An asparagine near the start of a helix sits in the middle of this site on a toxin from Alteromonadales, within reach of both chains of an antibody Fv. All the structures and outcomes described here came from computation, and none was measured in the lab.

The toxin sequence: MSEYTLSNRAVDDLTRIYQYTVADFGIEQADAYLNGMQECFNLLASKPKIANNVTDIRAGYLRYLYRKHSIFFKVRTKDIFIVRVLHQQMKYELHLTS

The starting Fv: VH: EVQLVESGGGLIQPGGSLRLSCAASGLTHRFRYHSWVRQAPGKGLEWVSVILIFGFTMYADSVKGRFTISRDNSKNTLYLQMNSLRAEDTAVYYCARSDGGSESWGQGTLVTVSS VL: DIQMTQSPSSLSASVGDRVTITCQASQDIENEVNWYQQKPGKAPKLLIYDASSLYTGVPSRFSGSGSGTDFTFTISSLQPEDIATYYCQQSYIVMLTFGQGTRLEIK

Heavy and light chain residues carry the prefixes H: and L:, numbered sequentially along each chain, and residues without a prefix belong to the toxin. At the start, CDR-L3 made backbone hydrogen bonds with that asparagine, N8, and with L6. CDR-H2 lay against a largely hydrophobic helical surface, and L:E30 paired with R9.

The first candidate, L:L96Y in CDR-L3, was predicted to strengthen binding. Leucine had only grazed N8, whereas the longer, polar tyrosine hydrogen-bonded to it. H:R32 and L:E32 also gained bonds to N8 while H:Y33 lost its own, so the benefit may have come from the rearranged network. This became the working design, the best so far and the base for further mutations.

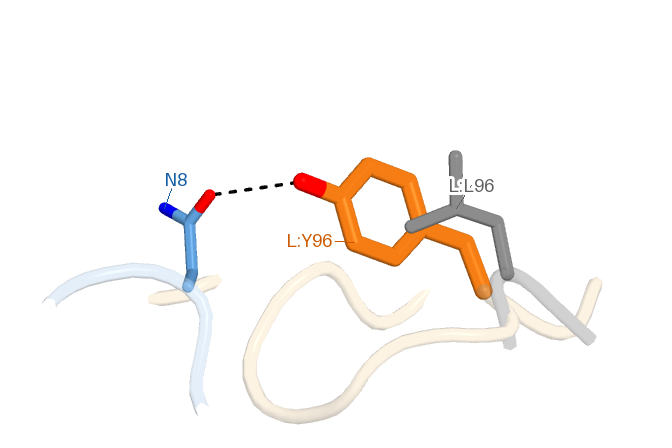
L:L96Y beside N8, with the old side chain in gray, the new one in orange and the toxin in blue. Here and below, any dashes link polar atoms that lie close in one sampled model; the description keeps to bonds found in a majority of the models.

H:F54I in CDR-H2 was predicted to be harmless, though no improvement. The smaller isoleucine still touched L14 and L34 but no longer reached T15 or Y18, and nearby H:F56 shifted toward Y4 and L6. The remaining hydrophobic contact apparently sufficed. The working design kept phenylalanine.

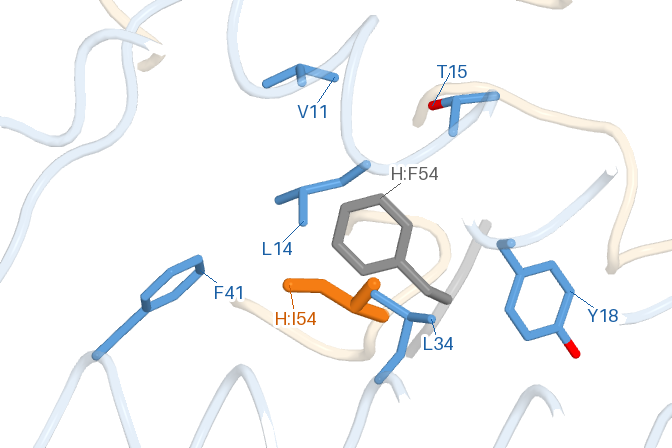
H:F54I among V11, L14, T15, Y18, L34 and F41.

With H:F54W, predicted affinity stayed about the same. Tryptophan retained L14, Y18 and L34, trading T15 for contact and a hydrogen bond with Q38. The surface seemed to accept a larger ring without rewarding it, and the mutation was not kept.

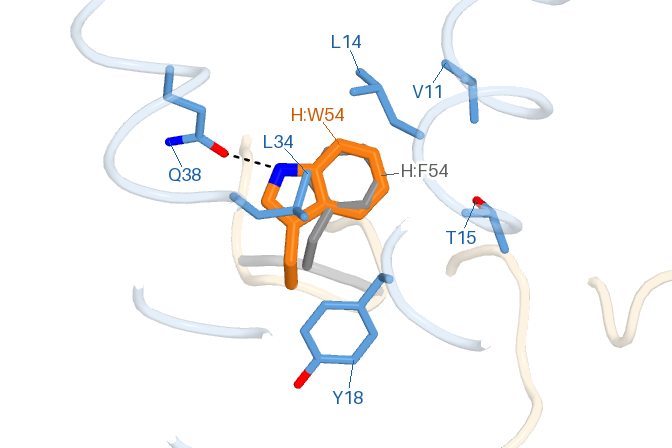
H:F54W with V11, L14, T15, Y18, L34 and Q38.

L:Y92R + L:Y96L, both in CDR-L3, was predicted to weaken binding. Arginine preserved the backbone bond to N8 and the contact with F81, but brought a positive charge close to R9. Returning to leucine removed the L:Y96 hydrogen bond to N8. Either change could have contributed.

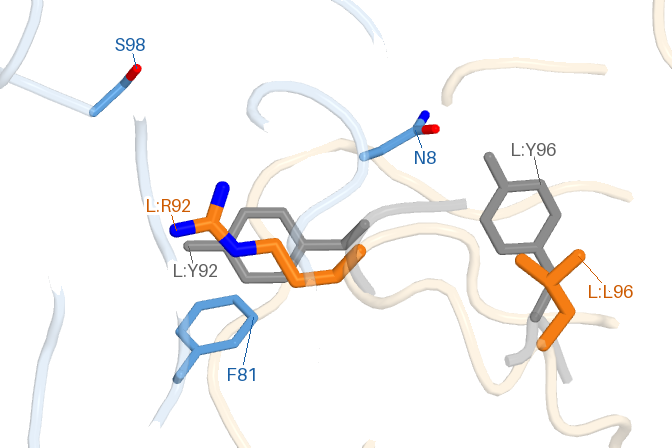
L:Y92R + L:Y96L near N8, F81 and S98.

At the same positions, L:Y92I + L:Y96F was expected to be a weaker binder. Isoleucine held the backbone bond to N8 but lost F81. Phenylalanine, lacking a hydroxyl, could not hydrogen-bond to N8, and the bond from L:E32 to N8 disappeared too. Lost packing and lost polar contacts were both plausible causes.

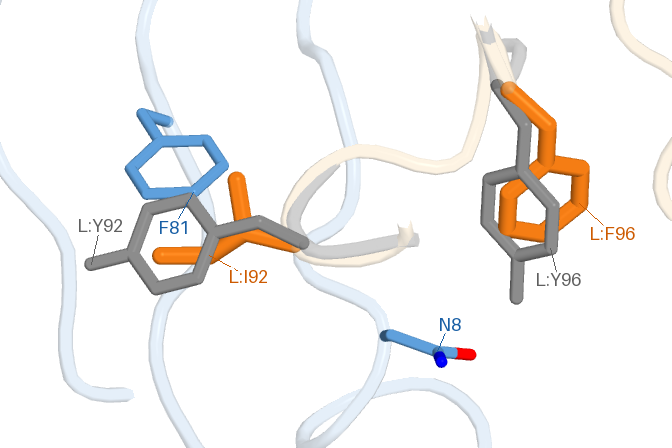
L:Y92I + L:Y96F beside N8 and F81.

Predicted affinity decreased sharply with H:L52Y + H:F54V in CDR-H2. The new tyrosine reached L6 as well as V11, but valine gave up L14 and T15, and H:I53 also lost T15. Since both tolerated replacements of H:F54 had kept L14, valine may have been too short, although the bulkier H:Y52 could share the blame.

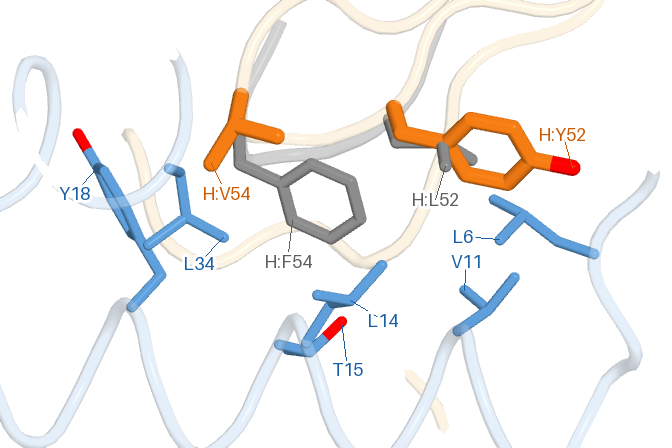
H:L52Y + H:F54V with L6, V11, L14, T15, Y18 and L34.

L:I93D + L:M95K in CDR-L3 was predicted to improve binding. Aspartate stayed against T5 and F81, as isoleucine had, and added a hydrogen bond to T5 and a salt bridge with R76. Lysine merely brushed T5, where methionine had made no lasting contact. Meanwhile L:V94 settled against L6 and V11, and L:Y96 lost its bond to N8. The new charge pair was the likeliest explanation, but neither mutation was tried alone. Both entered the working design.

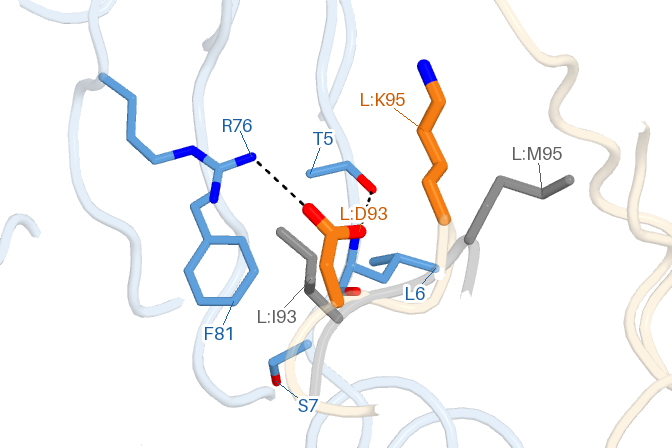
L:I93D + L:M95K with T5, L6, S7, R76 and F81.

L:N31D in CDR-L1 left predicted affinity essentially unchanged. Neither asparagine nor aspartate engaged the toxin consistently, which probably explained why the added charge mattered so little. It was not carried forward.

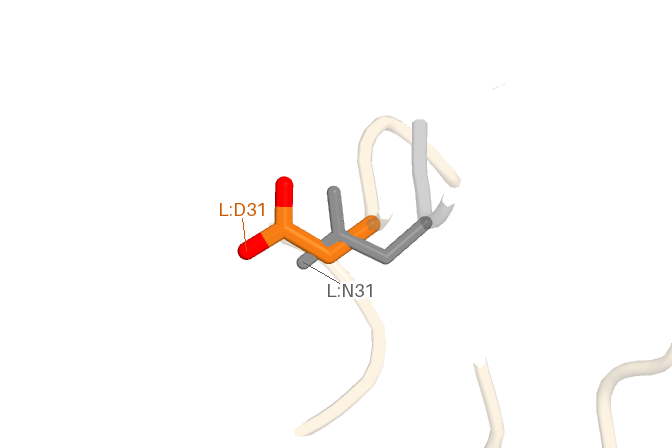
L:N31D, with no toxin residue near enough to show.

H:Y33R + H:I53W, in CDR-H1 and CDR-H2, was expected to be a stronger binder. Isoleucine had rested on T15 alone, while tryptophan hydrogen-bonded to T15 and spread across Y18 and L34. The arginine only skimmed N8, replacing a tyrosine that by then had no stable partner.

The Fv also shifted, bringing H:F31 against T15, Y18 and Q19 and costing H:R32 its hydrogen bonds to N8 and salt bridge with D12. Broader aromatic coverage of the helical surface seemed to outweigh those losses, though the two mutations' shares could not be separated. The working design took up both.

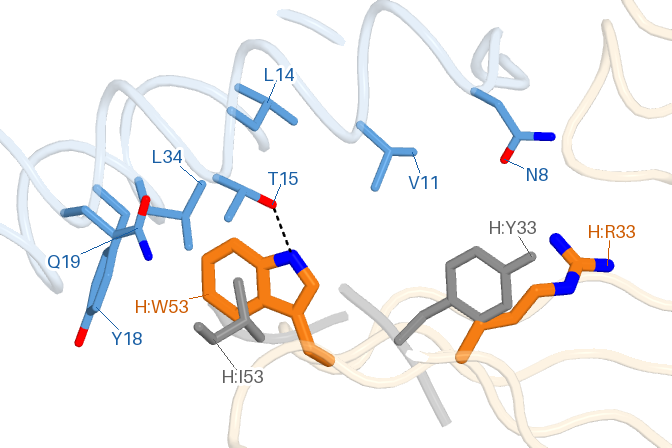
H:Y33R + H:I53W with N8, V11, L14, T15, Y18, Q19 and L34.

H:M58Y + H:D99E was predicted to impair binding. In CDR-H2, methionine had lightly touched Y4 and T5, and tyrosine pressed against T5. H:W53 lost L34, and Q38 passed from H:F54 to H:F56. Neither acid at the CDR-H3 position held a contact with the toxin, and new light chain hydrogen bonds to N8 and R9 evidently did not compensate.

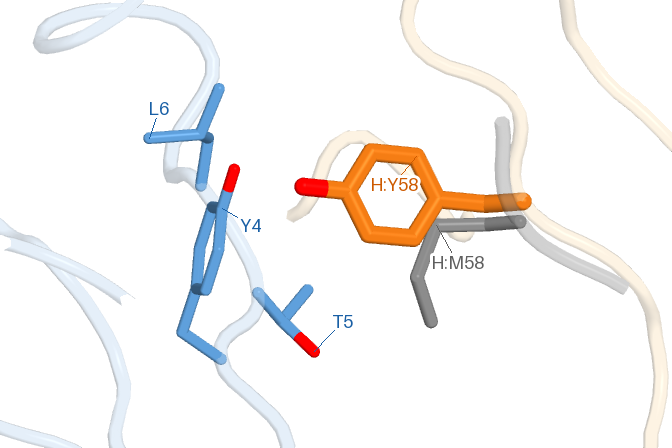
H:M58Y beside Y4, T5 and L6.

H:M58Y alone was also predicted to be harmful, showing that this mutation was enough to cause a loss. Tyrosine again leaned on T5, and H:F54 again ceded Q38 to H:F56. A rigid ring in place of flexible methionine may have disturbed the fit of its CDR-H2 neighbors.

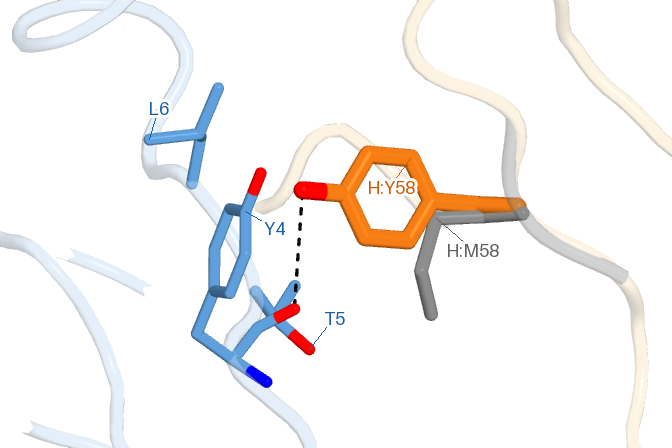
The single mutation H:M58Y with Y4, T5 and L6.

Predicted affinity decreased with H:F56I + L:S91G. In CDR-H2, isoleucine kept Y4 but exchanged L6 for Q38, which H:F54 lost. In CDR-L3, glycine preserved serine's backbone bond to N8. The cost may have come from removing the ring over L6, from a more flexible light chain loop, or both.

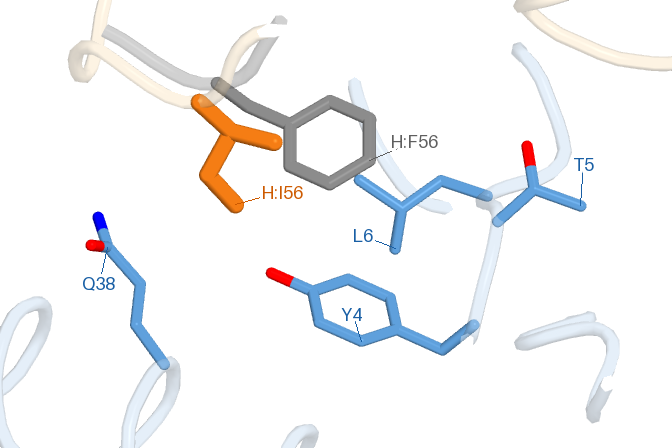
H:F56I near Y4, T5, L6 and Q38.

H:R30S + H:M58Y was predicted to weaken binding. The CDR-H1 arginine had lain along Y18 and hydrogen-bonded to it, and the short serine did neither. Tyrosine met T5 as before. Because H:M58Y was unfavorable by itself, the price of losing the arginine remained uncertain.

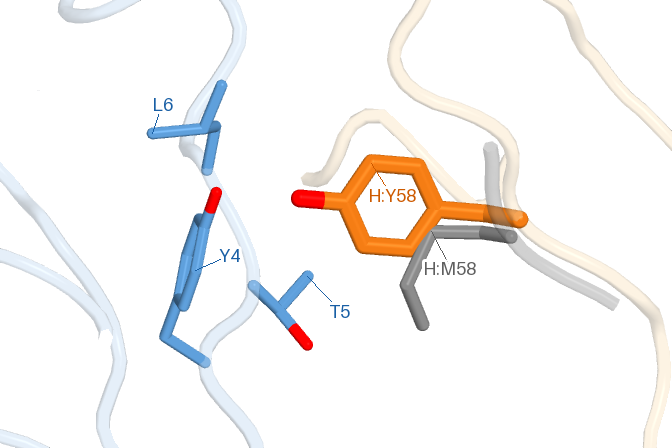
H:M58Y from this pair, with Y4, T5 and L6.

L:E30S + L:K95L was expected to be a much weaker binder. The CDR-L1 glutamate had formed a salt bridge with R9 and both touched and hydrogen-bonded to T97, and serine lost all of this. The Fv shifted, taking H:F31 off T15, Y18 and Q19. Neither lysine nor leucine made a lasting contact from CDR-L3, so the missing glutamate was the more likely cause.

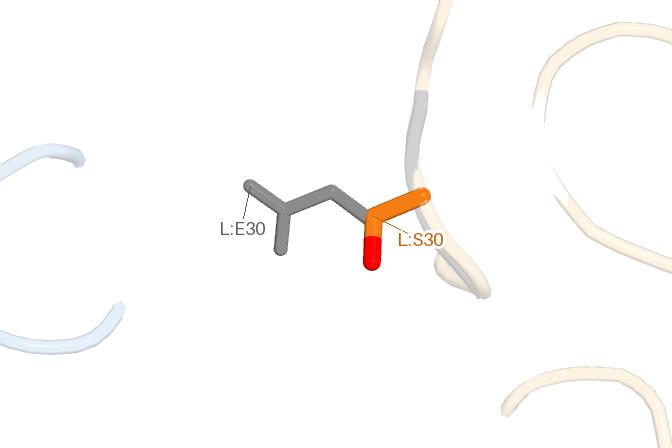
L:E30S, with the old binder overlaid on the new pose and no toxin residue near enough to show.

H:F54Y + L:D28S was predicted to impair binding severely. Tyrosine kept L14, L34 and Q38 but lost L6, which phenylalanine reached in the working design. In CDR-L1, serine lost a faint contact with S98. Placing a hydroxyl among leucines may have been costly, but these small contact changes did not fully explain so large a drop.

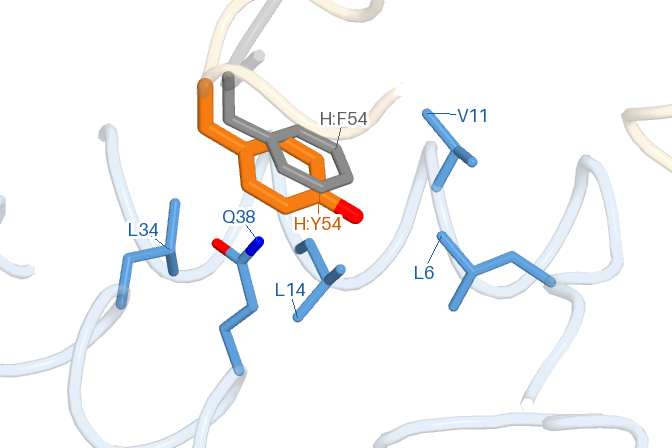
H:F54Y among L6, V11, L14, L34 and Q38.

With H:F54R, predicted affinity decreased steeply. Arginine left L6, L14, L34 and Q38 to lie against Y18 and form a salt bridge with D31, and L:E30 lost its bond to T97. A new charge pair was apparently a poor exchange for covering the hydrophobic patch.

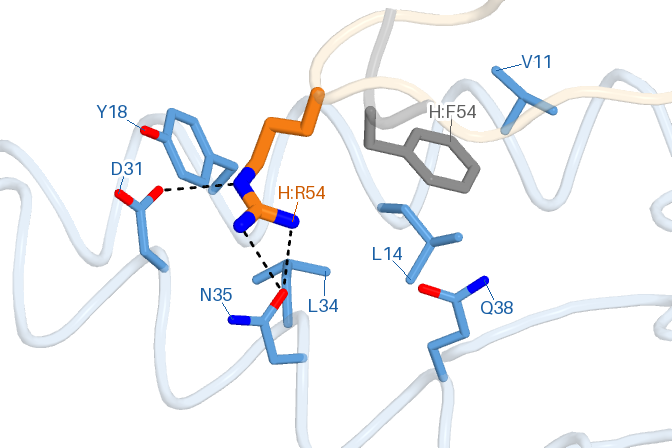
H:F54R with V11, L14, Y18, D31, L34, N35 and Q38.

The charge reversal L:E30R was predicted to be very harmful. The interactions with R9 and T97 vanished, arginine found no stable partner, and the Fv adopted a different pose. As a single mutation, it supported the idea that an acid facing R9 helped to orient the antibody.

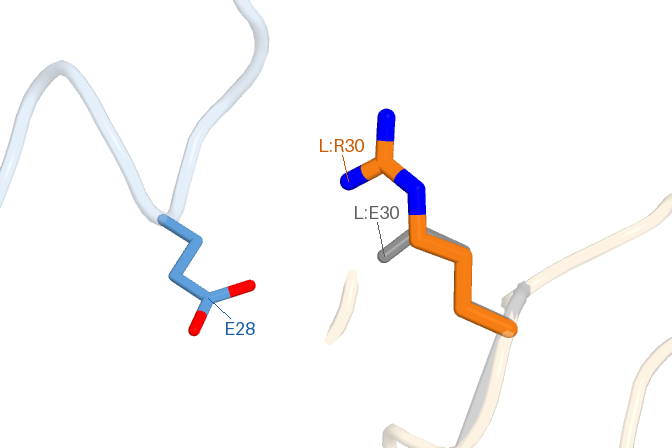
L:E30R and the toxin's E28, with the old binder overlaid on the new pose.

H:R30E + L:Y92R was predicted to weaken binding greatly. The Fv docked differently: the CDR-H1 glutamate hydrogen-bonded to Y4 instead of Y18, and the CDR-L3 arginine left N8 and F81 to graze F25, G26 and I27. Losing the Y18 contact and introducing a positive charge near R9 may both have disfavored the earlier arrangement.

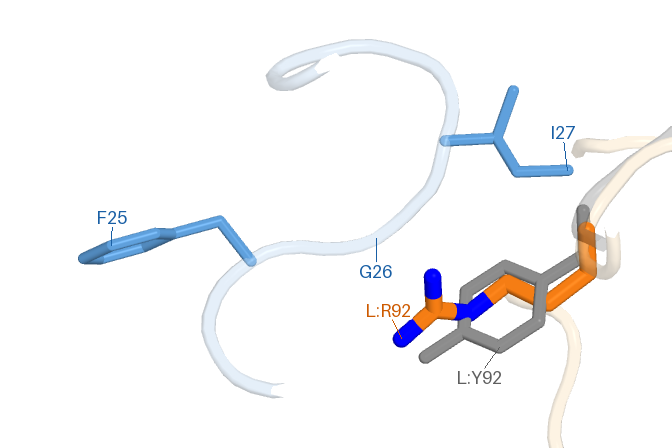
L:Y92R near F25, G26 and I27, with the old binder overlaid on the new pose.

The best design overall carried H:Y33R + H:I53W + L:I93D + L:M95K + L:L96Y. It was expected to be a much stronger binder than the starting Fv, and its interface was predicted with confidence.

Its sequence: VH: EVQLVESGGGLIQPGGSLRLSCAASGLTHRFRRHSWVRQAPGKGLEWVSVILWFGFTMYADSVKGRFTISRDNSKNTLYLQMNSLRAEDTAVYYCARSDGGSESWGQGTLVTVSS VL: DIQMTQSPSSLSASVGDRVTITCQASQDIENEVNWYQQKPGKAPKLLIYDASSLYTGVPSRFSGSGSGTDFTFTISSLQPEDIATYYCQQSYDVKYTFGQGTRLEIK

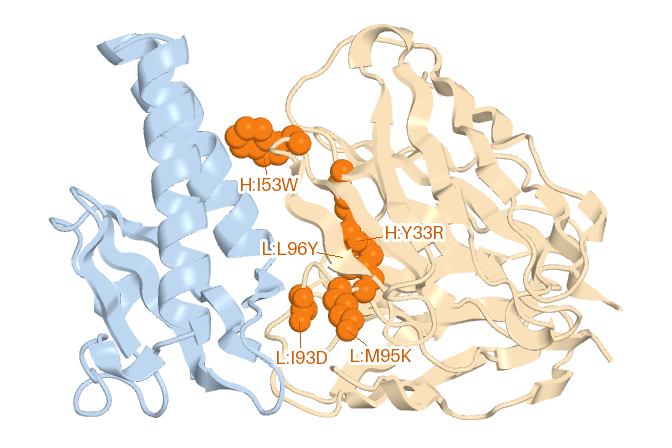
The whole final complex, with the toxin in pale blue, the Fv in pale orange and side chains that differ from the start as orange spheres.

On the heavy chain, the predictions favored broad aromatic coverage: H:F31 and H:W53 over T15 and Y18, H:F54 among L6, L14 and L34, and H:F56 on Y4 and L6. The H:F54 position suited a sizeable hydrophobic side chain, with isoleucine and tryptophan tolerated in an earlier working design. Around these rings, H:R30 met Y18, and framework residues H:D61 and H:K64 paired with K78 and E3.

On the light chain, they favored acids facing the toxin's arginines, with L:E30 and L:E32 at R9 and L:D93 at R76. The CDR-L3 backbone bonded to L6 and N8, while L:Y92 laid its ring on F81. L:Y96 was preferred to leucine when introduced, although its bond to N8 did not persist.

The predictions argued most clearly against arginine in place of H:F54 or L:E30, and against tyrosine in place of H:M58. Less certainly, because these came only in pairs, they also disfavored valine or tyrosine at H:F54, serine at L:E30, a smaller side chain at H:F56, and replacing L:Y92.